A binder for this HTH LytTR-type domain-containing protein faces a mixed surface, where helices, strands and a loop place hydrophobic side chains among charged and polar groups. The chemical problem is to cover the hydrophobic parts without taking water from polar atoms that then find no partner.

The target sequence: MMSVALDARNRYEDLDIKKDVIFFRLGAPGLVCFHGTNYNIRKRMTGEQIQELIHDASFFKVGSDCYVNIGRIADIENDRLYFGEKGPESKSLPVSKRNQQTLRSLISSAR

The starting binder, a nanobody (VHH): EVQLVESGGGLVQPGGSLTLSCAASGFTFSDYLLAWYRQAPGKKRELVAFIEDEGYASYMDSVKGRFTISRDNAKNSVYLQMNSLRAEDTAVYYCAALRNDAADLSWGQGTLVTVSS

Predicted structure:
């Protein structure tokens, strides 16, 4: 697995990040932490770029600063979101019962 | 019983505008996520936009800047303003409402939007 340094020079590269990302977190002002299955990438983004990102229908807000990629959710179990096989190093997110119900409906209606 | 009824579909030229409306009966929207989906011939139904109970709206990339979802809880209605319409926007558009205590969406019957010269 590899870490990749990203140059956000155009919108096409932003779309690639959104395809591979399972969730992202907003951090310090202008800083976004993207989580893939096997990587974390911190990227500085303008306020306009962040607004485009958080209002993208591919993502759903599950915490004050946490947004999950709806298309990458593999399972919802035990009040957690899973994004693949469940192992000791697998990433998962806590999720409220209200958000679980919303996410289940959004996921099922897309298929 | 819960019912959703879409209206406002029709034939429009490329570059034109339409406003879709969806009205609910049998329940109150105030605690619901509301969404518009569309299904083009031969394609899977896809999410277009959703709006949360507090008014937070999200859009698919292909409609950002052209479509606006809004809600009027007092009128038990959700709207989709569609501007700068393109041929690829041709589809049956469905209104959907997610109850916070239910596993599935409630669906409308659909309204056809045709974008053609």
């Amino acid at each position: 697995m590899m870490s990749v340094a990203l140059d956000a020079r155009n919108r096409y590269e932003d779309l690639d990040i959104k395809k591979d990302v399972i969730f992202f977190r907003l951090g310090a002002p202008g800083l976004v932490c993207f989580h893939g299955t096997n990587y974390n990438i911190r990227k500085r983004m303008t306020g306009e770029q962040i607004q485009e990102l958080i209002h993208d229908a591919s993502f759903f807000k599950v915490g004050s600063d946490c947004y999950v990629n709806i298309g990458r959710i593999a399972d919802i179990e035990n009040d957690r979101l899973y994004f693949g096989e469940k192992g000791p190093e697998s990433k998962s997110l806590p999720v409220s019962k209200r958000n679980q119900q919303t996410l289940r409906s959004l996921i099922s209606s897309a298929r | 019983e819960v019912q959703l009824v879409e209206s406002g579909g029709g034939l429009v030229q490329p570059g034109g505008s339409l406003t879709l409306s969806c009205a609910a009966s049998g329940f109150t929207f105030s605690d619901y996520l509301l969404a518009w989906y569309r299904q083009a011939p031969g394609k899977k139904r896809e999410l277009v936009a959703f709006i949360e109970d507090e008014g937070y709206a999200s859009y698919m990339d292909s409609v950002k800047g052209r479509f606006t979802i809004s809600r009027d809880n007092a009128k038990n209605s959700v709207y989709l303003q569609m501007n700068s319409l393109r041929a690829e926007d041709t589809a049956v558009y469905y209104c959907a409402a997610l109850r916070n205590d239910a596993a599935d969406l409630s669906w409308g019957q659909g309204t056809l939007v045709t974008v053609s010269s």

All structures and outcomes here are computed, so each verdict rests on a predicted interface and not on an experiment. Numbering is sequential along each chain, with no antibody scheme, and residues belong to the binder unless marked as the target's.

## Candidate 1: position 57

What does Ala57→Met in CDR2 do to the starting design?

It brings a predicted loss. Ala57 hydrogen-bonds to target His55 through its backbone, whereas with methionine no reliable complex emerges. A longer side chain adds nothing to a backbone bond and may be hard to accommodate beside it.

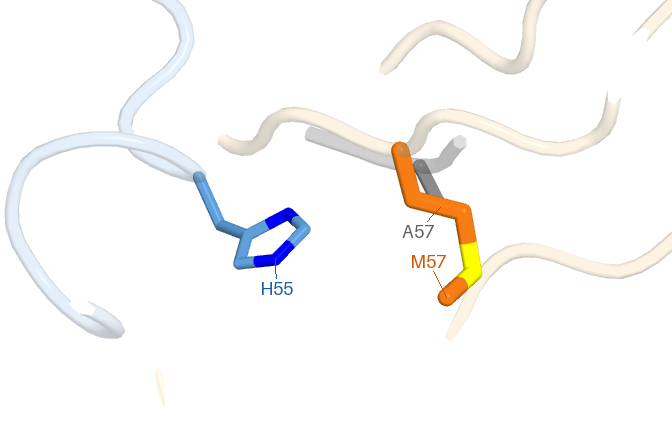
Ala57→Met near target His55, with the old side chain gray, the new one orange and the target's residues blue. Each close-up shows one of several predicted models, with close polar atoms joined by dashes; the text goes by what most predictions agree on, which may be fewer bonds.

## Candidate 2: position 58

How does Ser58→Lys, one step along CDR2, fare?

It underperforms the start in silico. Ser58 rests against target His55 and Ala57, while the lysine variant cannot be placed with confidence. A long, charged side chain plausibly fits poorly where a small one sits.

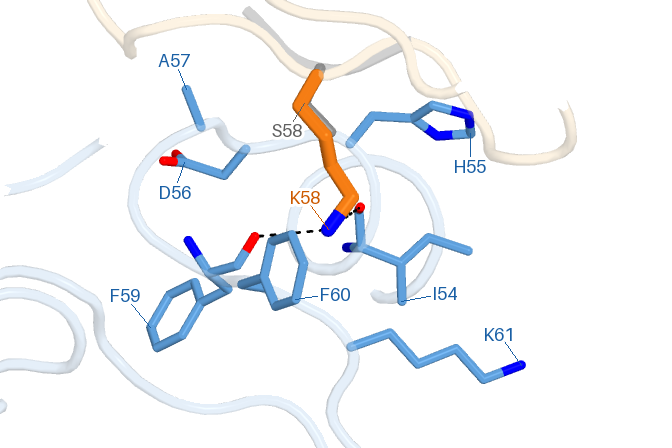
Ser58→Lys beside target His55, Asp56 and Ala57.

## Candidate 3: positions 33, 50 and 104

What follows from Leu33→Phe/Phe50→Tyr/Asp104→Tyr, one replacement in each CDR?

The result is a predicted loss. Originally, Phe50 lies against target Ala57 and Phe60, while Leu33 and Asp104 only graze the target. The variant's position is uncertain, and no single replacement can be blamed.

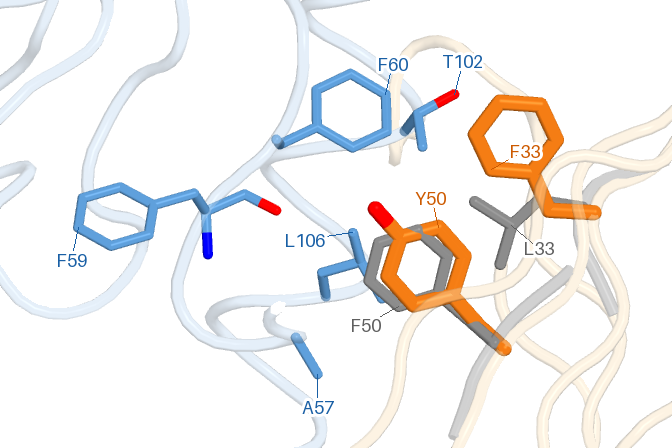
Phe50→Tyr and Leu33→Phe, laid onto the earlier design's pose, near target Ala57, Phe60, Thr102 and Leu106.

## Candidate 4: position 59

What happens when Tyr59→Phe removes a hydroxyl from CDR2?

The candidate underperforms in silico. Tyr59 makes backbone-to-backbone hydrogen bonds with target His55 and Ala57. Phenylalanine could in principle keep them, yet it yields no dependable complex, so these contacts do not explain the loss.

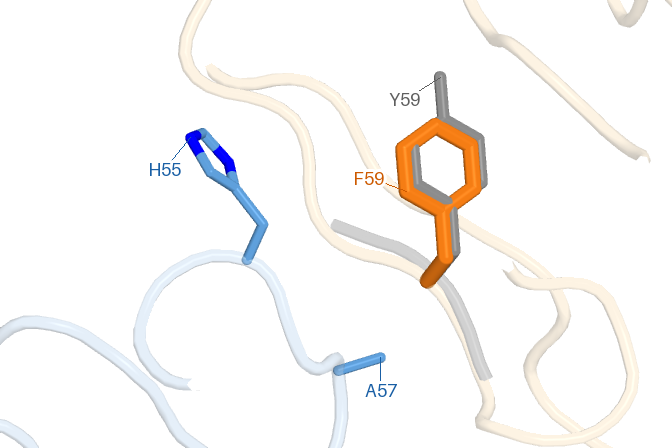
Tyr59→Phe with target His55 and Ala57.

## Candidate 5: positions 50, 56 and 101

How does Phe50→Leu/Tyr56→Gln/Asp101→Ser compare with the start?

It shows a predicted loss. In the starting CDR2, Phe50 meets target Ala57 and Phe60, and Tyr56 leans on target His55 and hydrogen-bonds to the backbone of target Ile54. Asp101 in CDR3 just brushes target Gln101. Removing two aromatic rings may be costly, but the variant has no trustworthy placement and the effects cannot be separated.

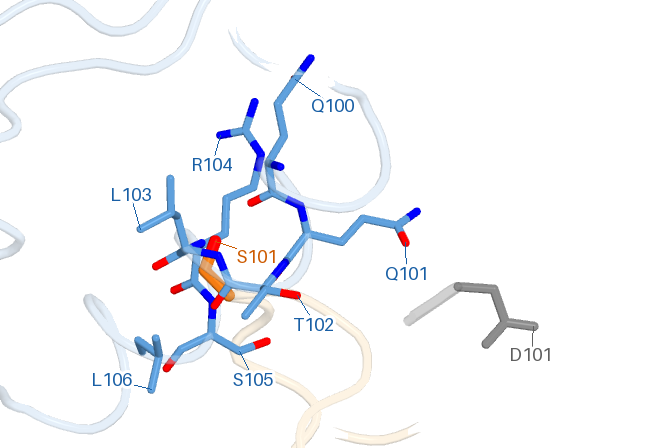
Asp101→Ser, laid onto the earlier design's pose, near target Gln101 and its neighbours.

## Candidate 6: position 105

What comes of Leu105→Ile, an exchange of isomers in CDR3?

It outperforms the start by a wide margin in silico and becomes the running best. Leucine contacts target Ser105, whereas isoleucine also reaches target Ser109, a helical turn away. Nearby, Leu98 trades target Thr102 for target Leu106. Ala103 moves its backbone hydrogen bond from target Ser105 to target Gln101 and settles against target Arg104. Branching closer to the backbone appears to reseat CDR3 along this helix.

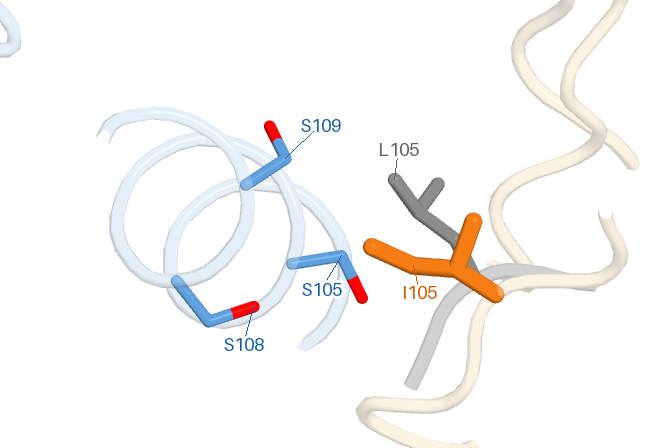
Leu105→Ile facing target Ser105, Ser108 and Ser109.

## Candidate 7: position 100

With Ile105 carried forward, what does Asn100→Leu in CDR3 do?

It underperforms the running best in silico. Asparagine sits against target Arg98, but leucine only skims target Arg98, Gln101 and Thr102. This polar patch probably suits an amide better than a hydrocarbon.

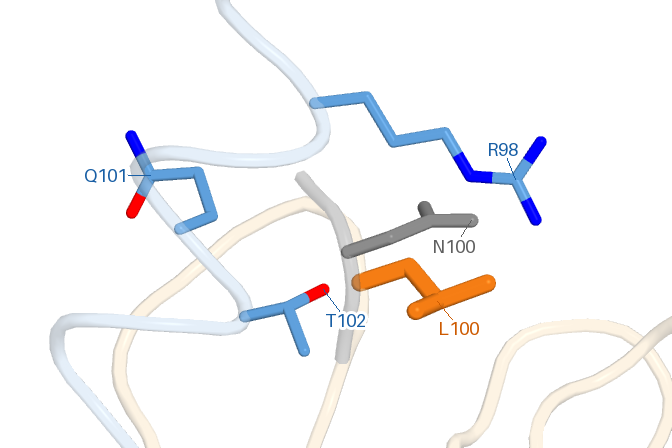
Asn100→Leu near target Arg98, Gln101 and Thr102.

## Candidate 8: position 57

How does the running best respond to Ala57→Val?

The predicted loss is large. Alanine's backbone bonds to target His55, while valine leaves the complex unresolved. Together with the methionine result, this suggests that the local geometry tolerates little beyond a methyl group.

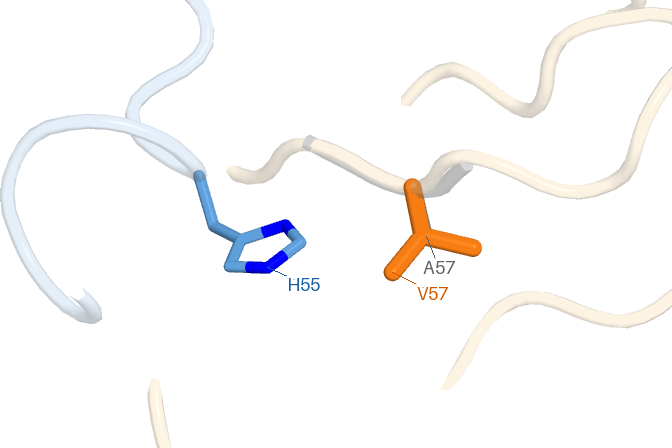
Ala57→Val next to target His55.

## Candidate 9: position 103

What is the effect of Ala103→Ile in CDR3?

It underperforms badly in silico. Ala103 nestles against target Arg104 and bonds through its backbone to target Gln101. The variant has no reliable placement, so crowding of this close approach is only a likely explanation.

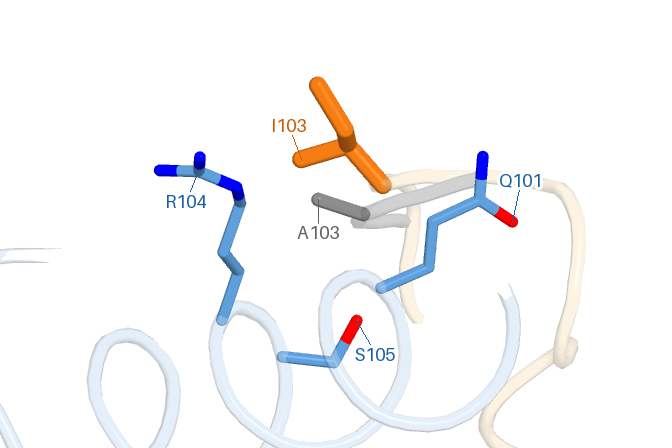
Ala103→Ile among target Gln101, Arg104 and Ser105.

## Candidate 10: position 104

What happens when Asp104→Gly removes a CDR3 side chain?

This is a predicted gain, and Gly104 joins Ile105 in the running best. Both aspartate and glycine make a backbone hydrogen bond to target Ser105, and framework Met60 loses its contact with target Ala57, so the contacts do not account for the gain. Glycine may ease the loop's conformation or spare it an unpaired charge.

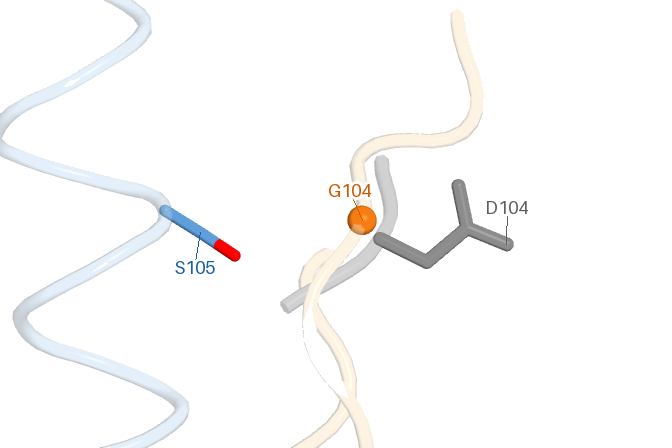
Asp104→Gly beside target Ser105.

## Candidate 11: position 58

How does Ser58→Met fare in the updated design?

A large predicted loss results. Serine's fit against target His55 and Ala57 gives way to an uncertain complex. Since neutral methionine loses as well as lysine, size seems a better explanation than charge alone.

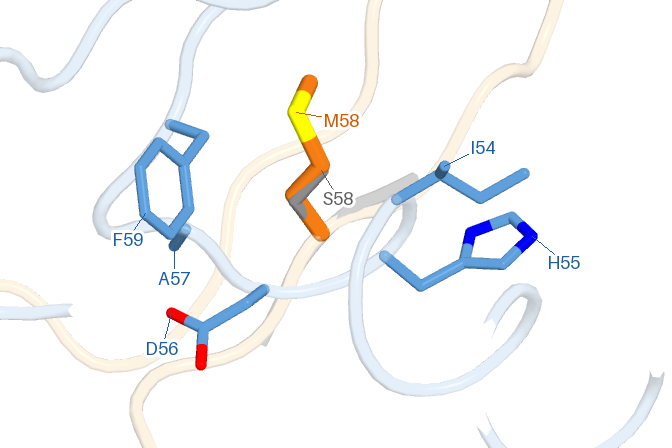
Ser58→Met near target His55, Asp56 and Ala57.

## Candidate 12: position 56

What does Tyr56→Asn change?

It underperforms the running best in silico. Asparagine lacks tyrosine's hydrogen bond to the backbone of target Ile54 and scarcely reaches target His55. Leu33 gains contact with target Leu106, and Met60 with target Ala57, but these apparently cannot make up for the missing ring and bond.

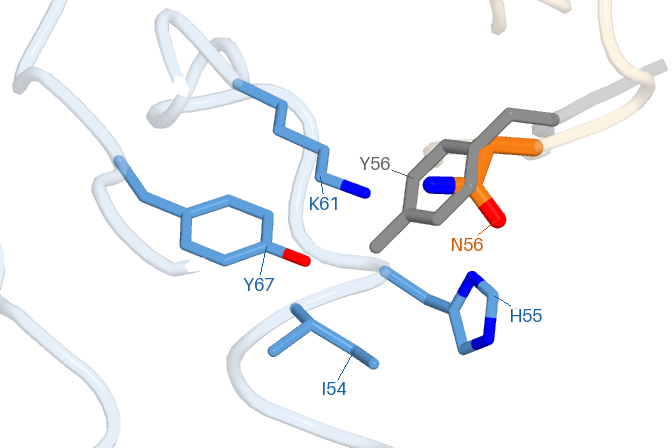
Tyr56→Asn with target Ile54, His55, Lys61 and Tyr67.

## Candidate 13: position 56

What about Tyr56→Asp, which puts a charge at the same site?

This too is a predicted loss. Aspartate gives up tyrosine's contacts with target Ile54 and His55 and forms no lasting ones of its own. Although Met60 regains target Ala57, the backbone bonds of Ala103 and Gly104 to the target helix disappear. Short polar side chains seem unable to span the gap here.

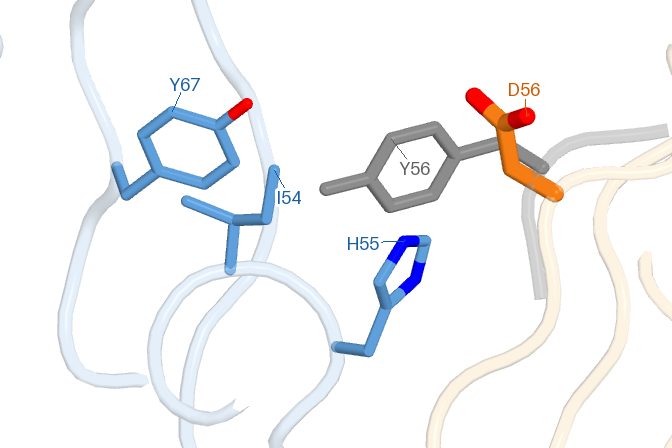
Tyr56→Asp with target Ile54, His55 and Tyr67.

## Candidate 14: position 58

How does an aromatic replacement, Ser58→Tyr, compare with the running best?

It underperforms in silico. Where serine touches target His55 and Ala57, tyrosine spreads over target Asp56, Ala57, Phe59 and Phe60 and hydrogen-bonds to the backbone of target Lys61. Leu33 and Phe50 also reach target Leu106. However, Leu33 leaves target Thr102, Asn100 leaves target Arg98, and Ala103 loses its bond to target Gln101. Bulk here may win local contact at the expense of the fit of CDR3.

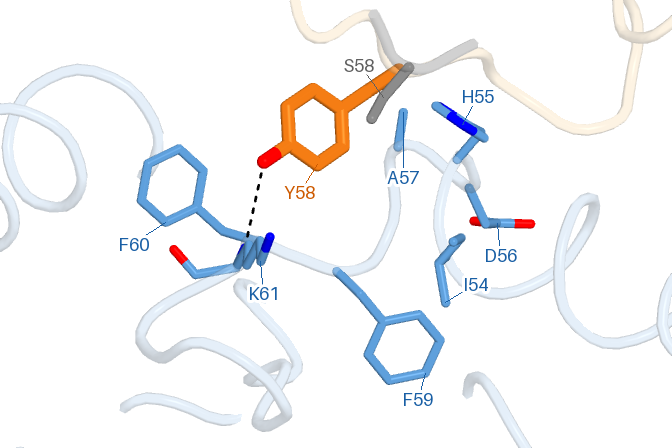
Ser58→Tyr along the target stretch from Ile54 to Lys61.

## Candidate 15: positions 50, 98 and 100

What is the combined effect of Phe50→Tyr/Leu98→Val/Asn100→His?

Together they give a predicted loss. Tyr50 keeps phenylalanine's contacts and adds a hydrogen bond to the backbone of target Phe59. His100 bonds to target Arg98 and Thr102, where asparagine simply rests on the arginine. Val98 touches target Thr102 in place of leucine's partners, target Ser105 and Leu106, and Leu33 loses target Thr102. The lost packing may outweigh the new bonds, though no replacement is isolated.

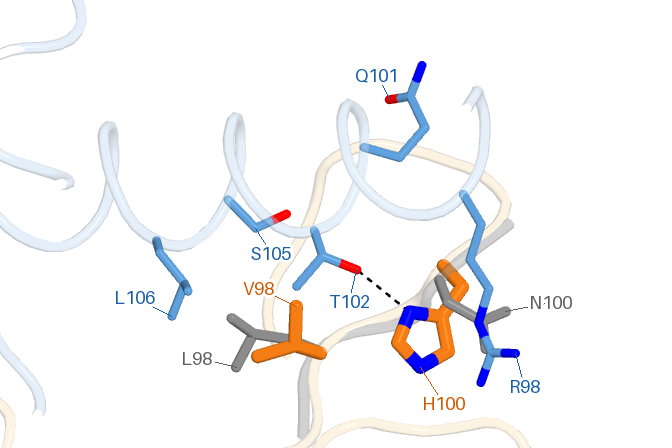
Asn100→His and Leu98→Val facing target Arg98, Thr102, Ser105 and Leu106.

## Candidate 16: position 105

How does Ile105→Gln fare opposite the target's serines?

It underperforms by a wide margin in silico. Glutamine exchanges isoleucine's packing against target Ser105 and Ser109 for hydrogen bonds to target Ser108 and Ser109, while Ala103 and Gly104 lose their backbone bonds to the helix. The flexible amide probably holds the loop less well, and its bonds must compete with water.

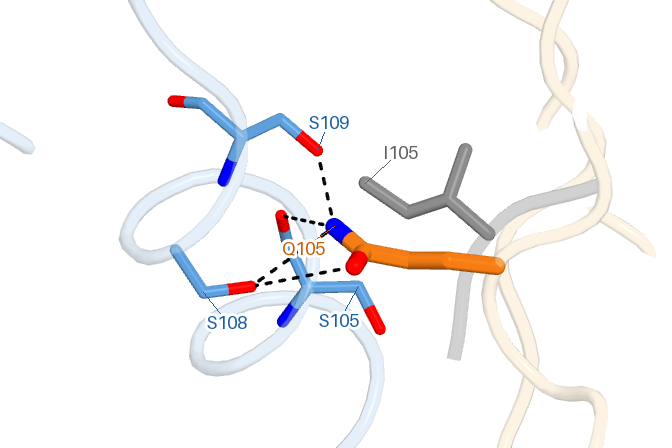
Ile105→Gln opposite target Ser105, Ser108 and Ser109.

## Candidate 17: position 105

What happens when Ile105→Val keeps the branch but drops a carbon?

The outcome is a predicted loss. Valine hardly reaches target Ser105 and Ser109, both of which isoleucine covers, and framework Tyr37 loses its hydrogen bond to target Ser109. The position seems to need isoleucine's length as well as its branching.

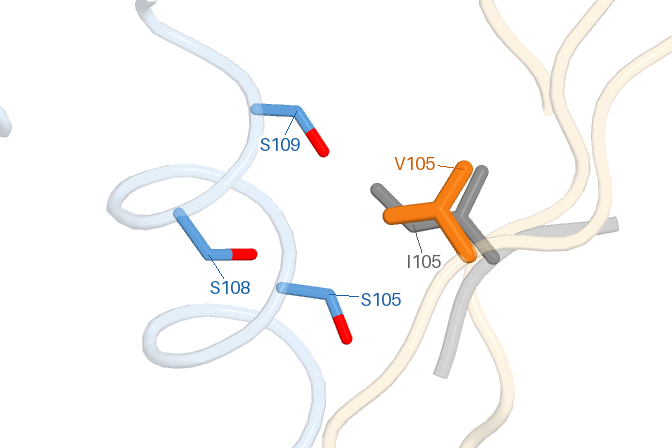
Ile105→Val near target Ser105, Ser108 and Ser109.

## Candidate 18: position 50

What does the larger ring of Phe50→Trp bring?

It brings a large predicted loss. Tryptophan keeps target Ala57 and Phe60 and extends to target Ile70 and Leu106. Elsewhere, Lys44 bonds to the backbone of target Arg111 and Met60 meets target Ala57, while Ser58 parts from target His55. These mostly added contacts do not explain the result, though the ring may wedge the surfaces into a poorer fit.

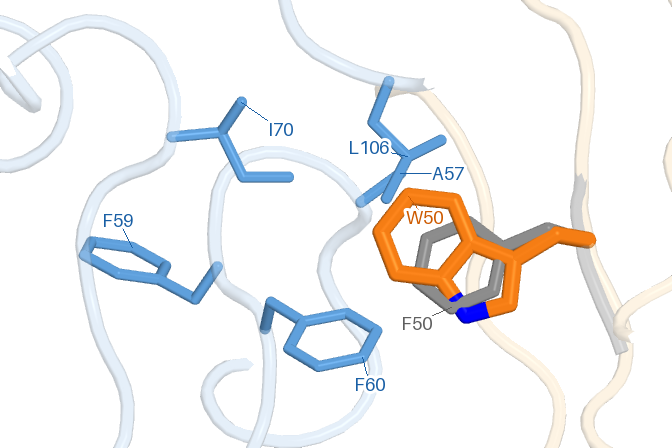
Phe50→Trp among target Ala57, Phe60, Ile70 and Leu106.

## Candidate 19: positions 52, 56 and 100

How does Glu52→Ser/Tyr56→Phe/Asn100→Gln, spanning CDR2 and CDR3, fare?

It outperforms the running best in silico, and all three replacements are kept. Ser52 gives up glutamate's contact with target Phe60, which Leu33 now meets. Phe56 lacks tyrosine's hydrogen bond but lies against target Ile54, Lys61 and Tyr67 in addition to target His55. Gln100 stays against target Arg98 and adds a hydrogen bond to it. Met60 regains target Ala57, and Ser58 loses target His55. Better burial of the ring and the longer amide may both help, but neither can be credited alone.

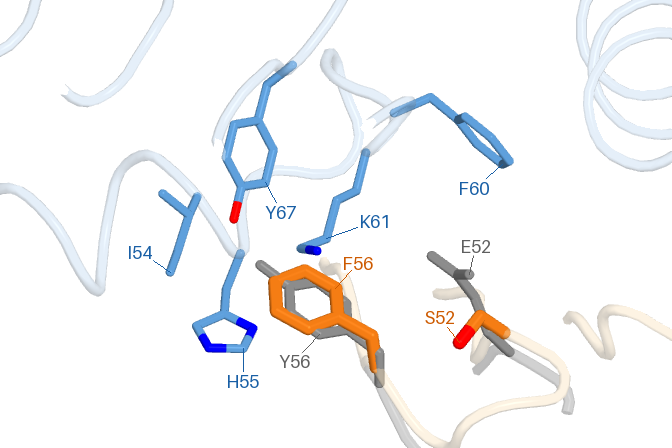
Tyr56→Phe and Glu52→Ser with target Ile54, His55, Phe60, Lys61 and Tyr67.

## The overall best

Candidate 19 is the best design and far outperforms the start in silico. It carries Glu52→Ser/Tyr56→Phe/Asn100→Gln/Asp104→Gly/Leu105→Ile.

Its sequence: EVQLVESGGGLVQPGGSLTLSCAASGFTFSDYLLAWYRQAPGKKRELVAFISDEGFASYMDSVKGRFTISRDNAKNSVYLQMNSLRAEDTAVYYCAALRQDAAGISWGQGTLVTVSS

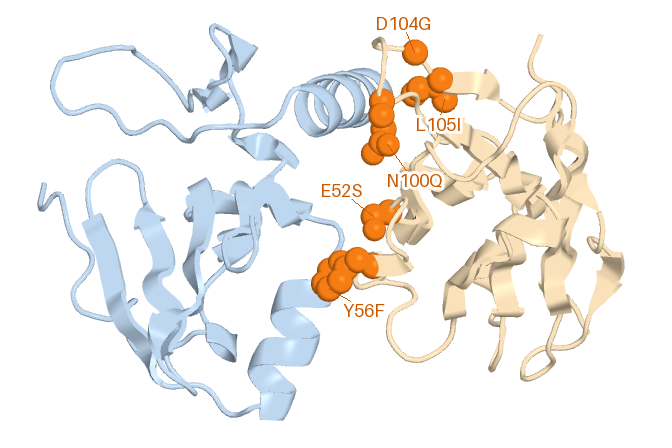
The whole final complex, with the target pale blue, the binder pale orange and the side chains that differ from the start as orange spheres.

## What this target wants

Around target Ile54 to Lys61, the predictions favor a closely fitted CDR2, with backbone hydrogen bonds from Ala57 and Tyr59. They favor small side chains at binder positions 57 and 58, tyrosine at 59 and an aromatic ring at 56, with Phe50 and Leu33 covering target Phe60. Modelled salt bridges join Asp53 to target Arg98, Asp61 to target Lys18, and Lys64 to target Asp56, though no candidate tests them.

Along the target helix from Arg98 to Ser109, the predictions favor a CDR3 with leucine at 98, an amide at 100, and alanine and glycine at 103 and 104, where the backbone does the bonding. Isoleucine at binder position 105 gives the clearest single predicted gain, and framework Tyr37 meets target Ser109.

The predictions argue against bulk at binder positions 57, 58 and 103, tryptophan at 50, short polar residues at 56, leucine at 100, and a shorter or polar side chain at 105. They favor a fit that keeps both loops seated over extra contacts that disturb either one.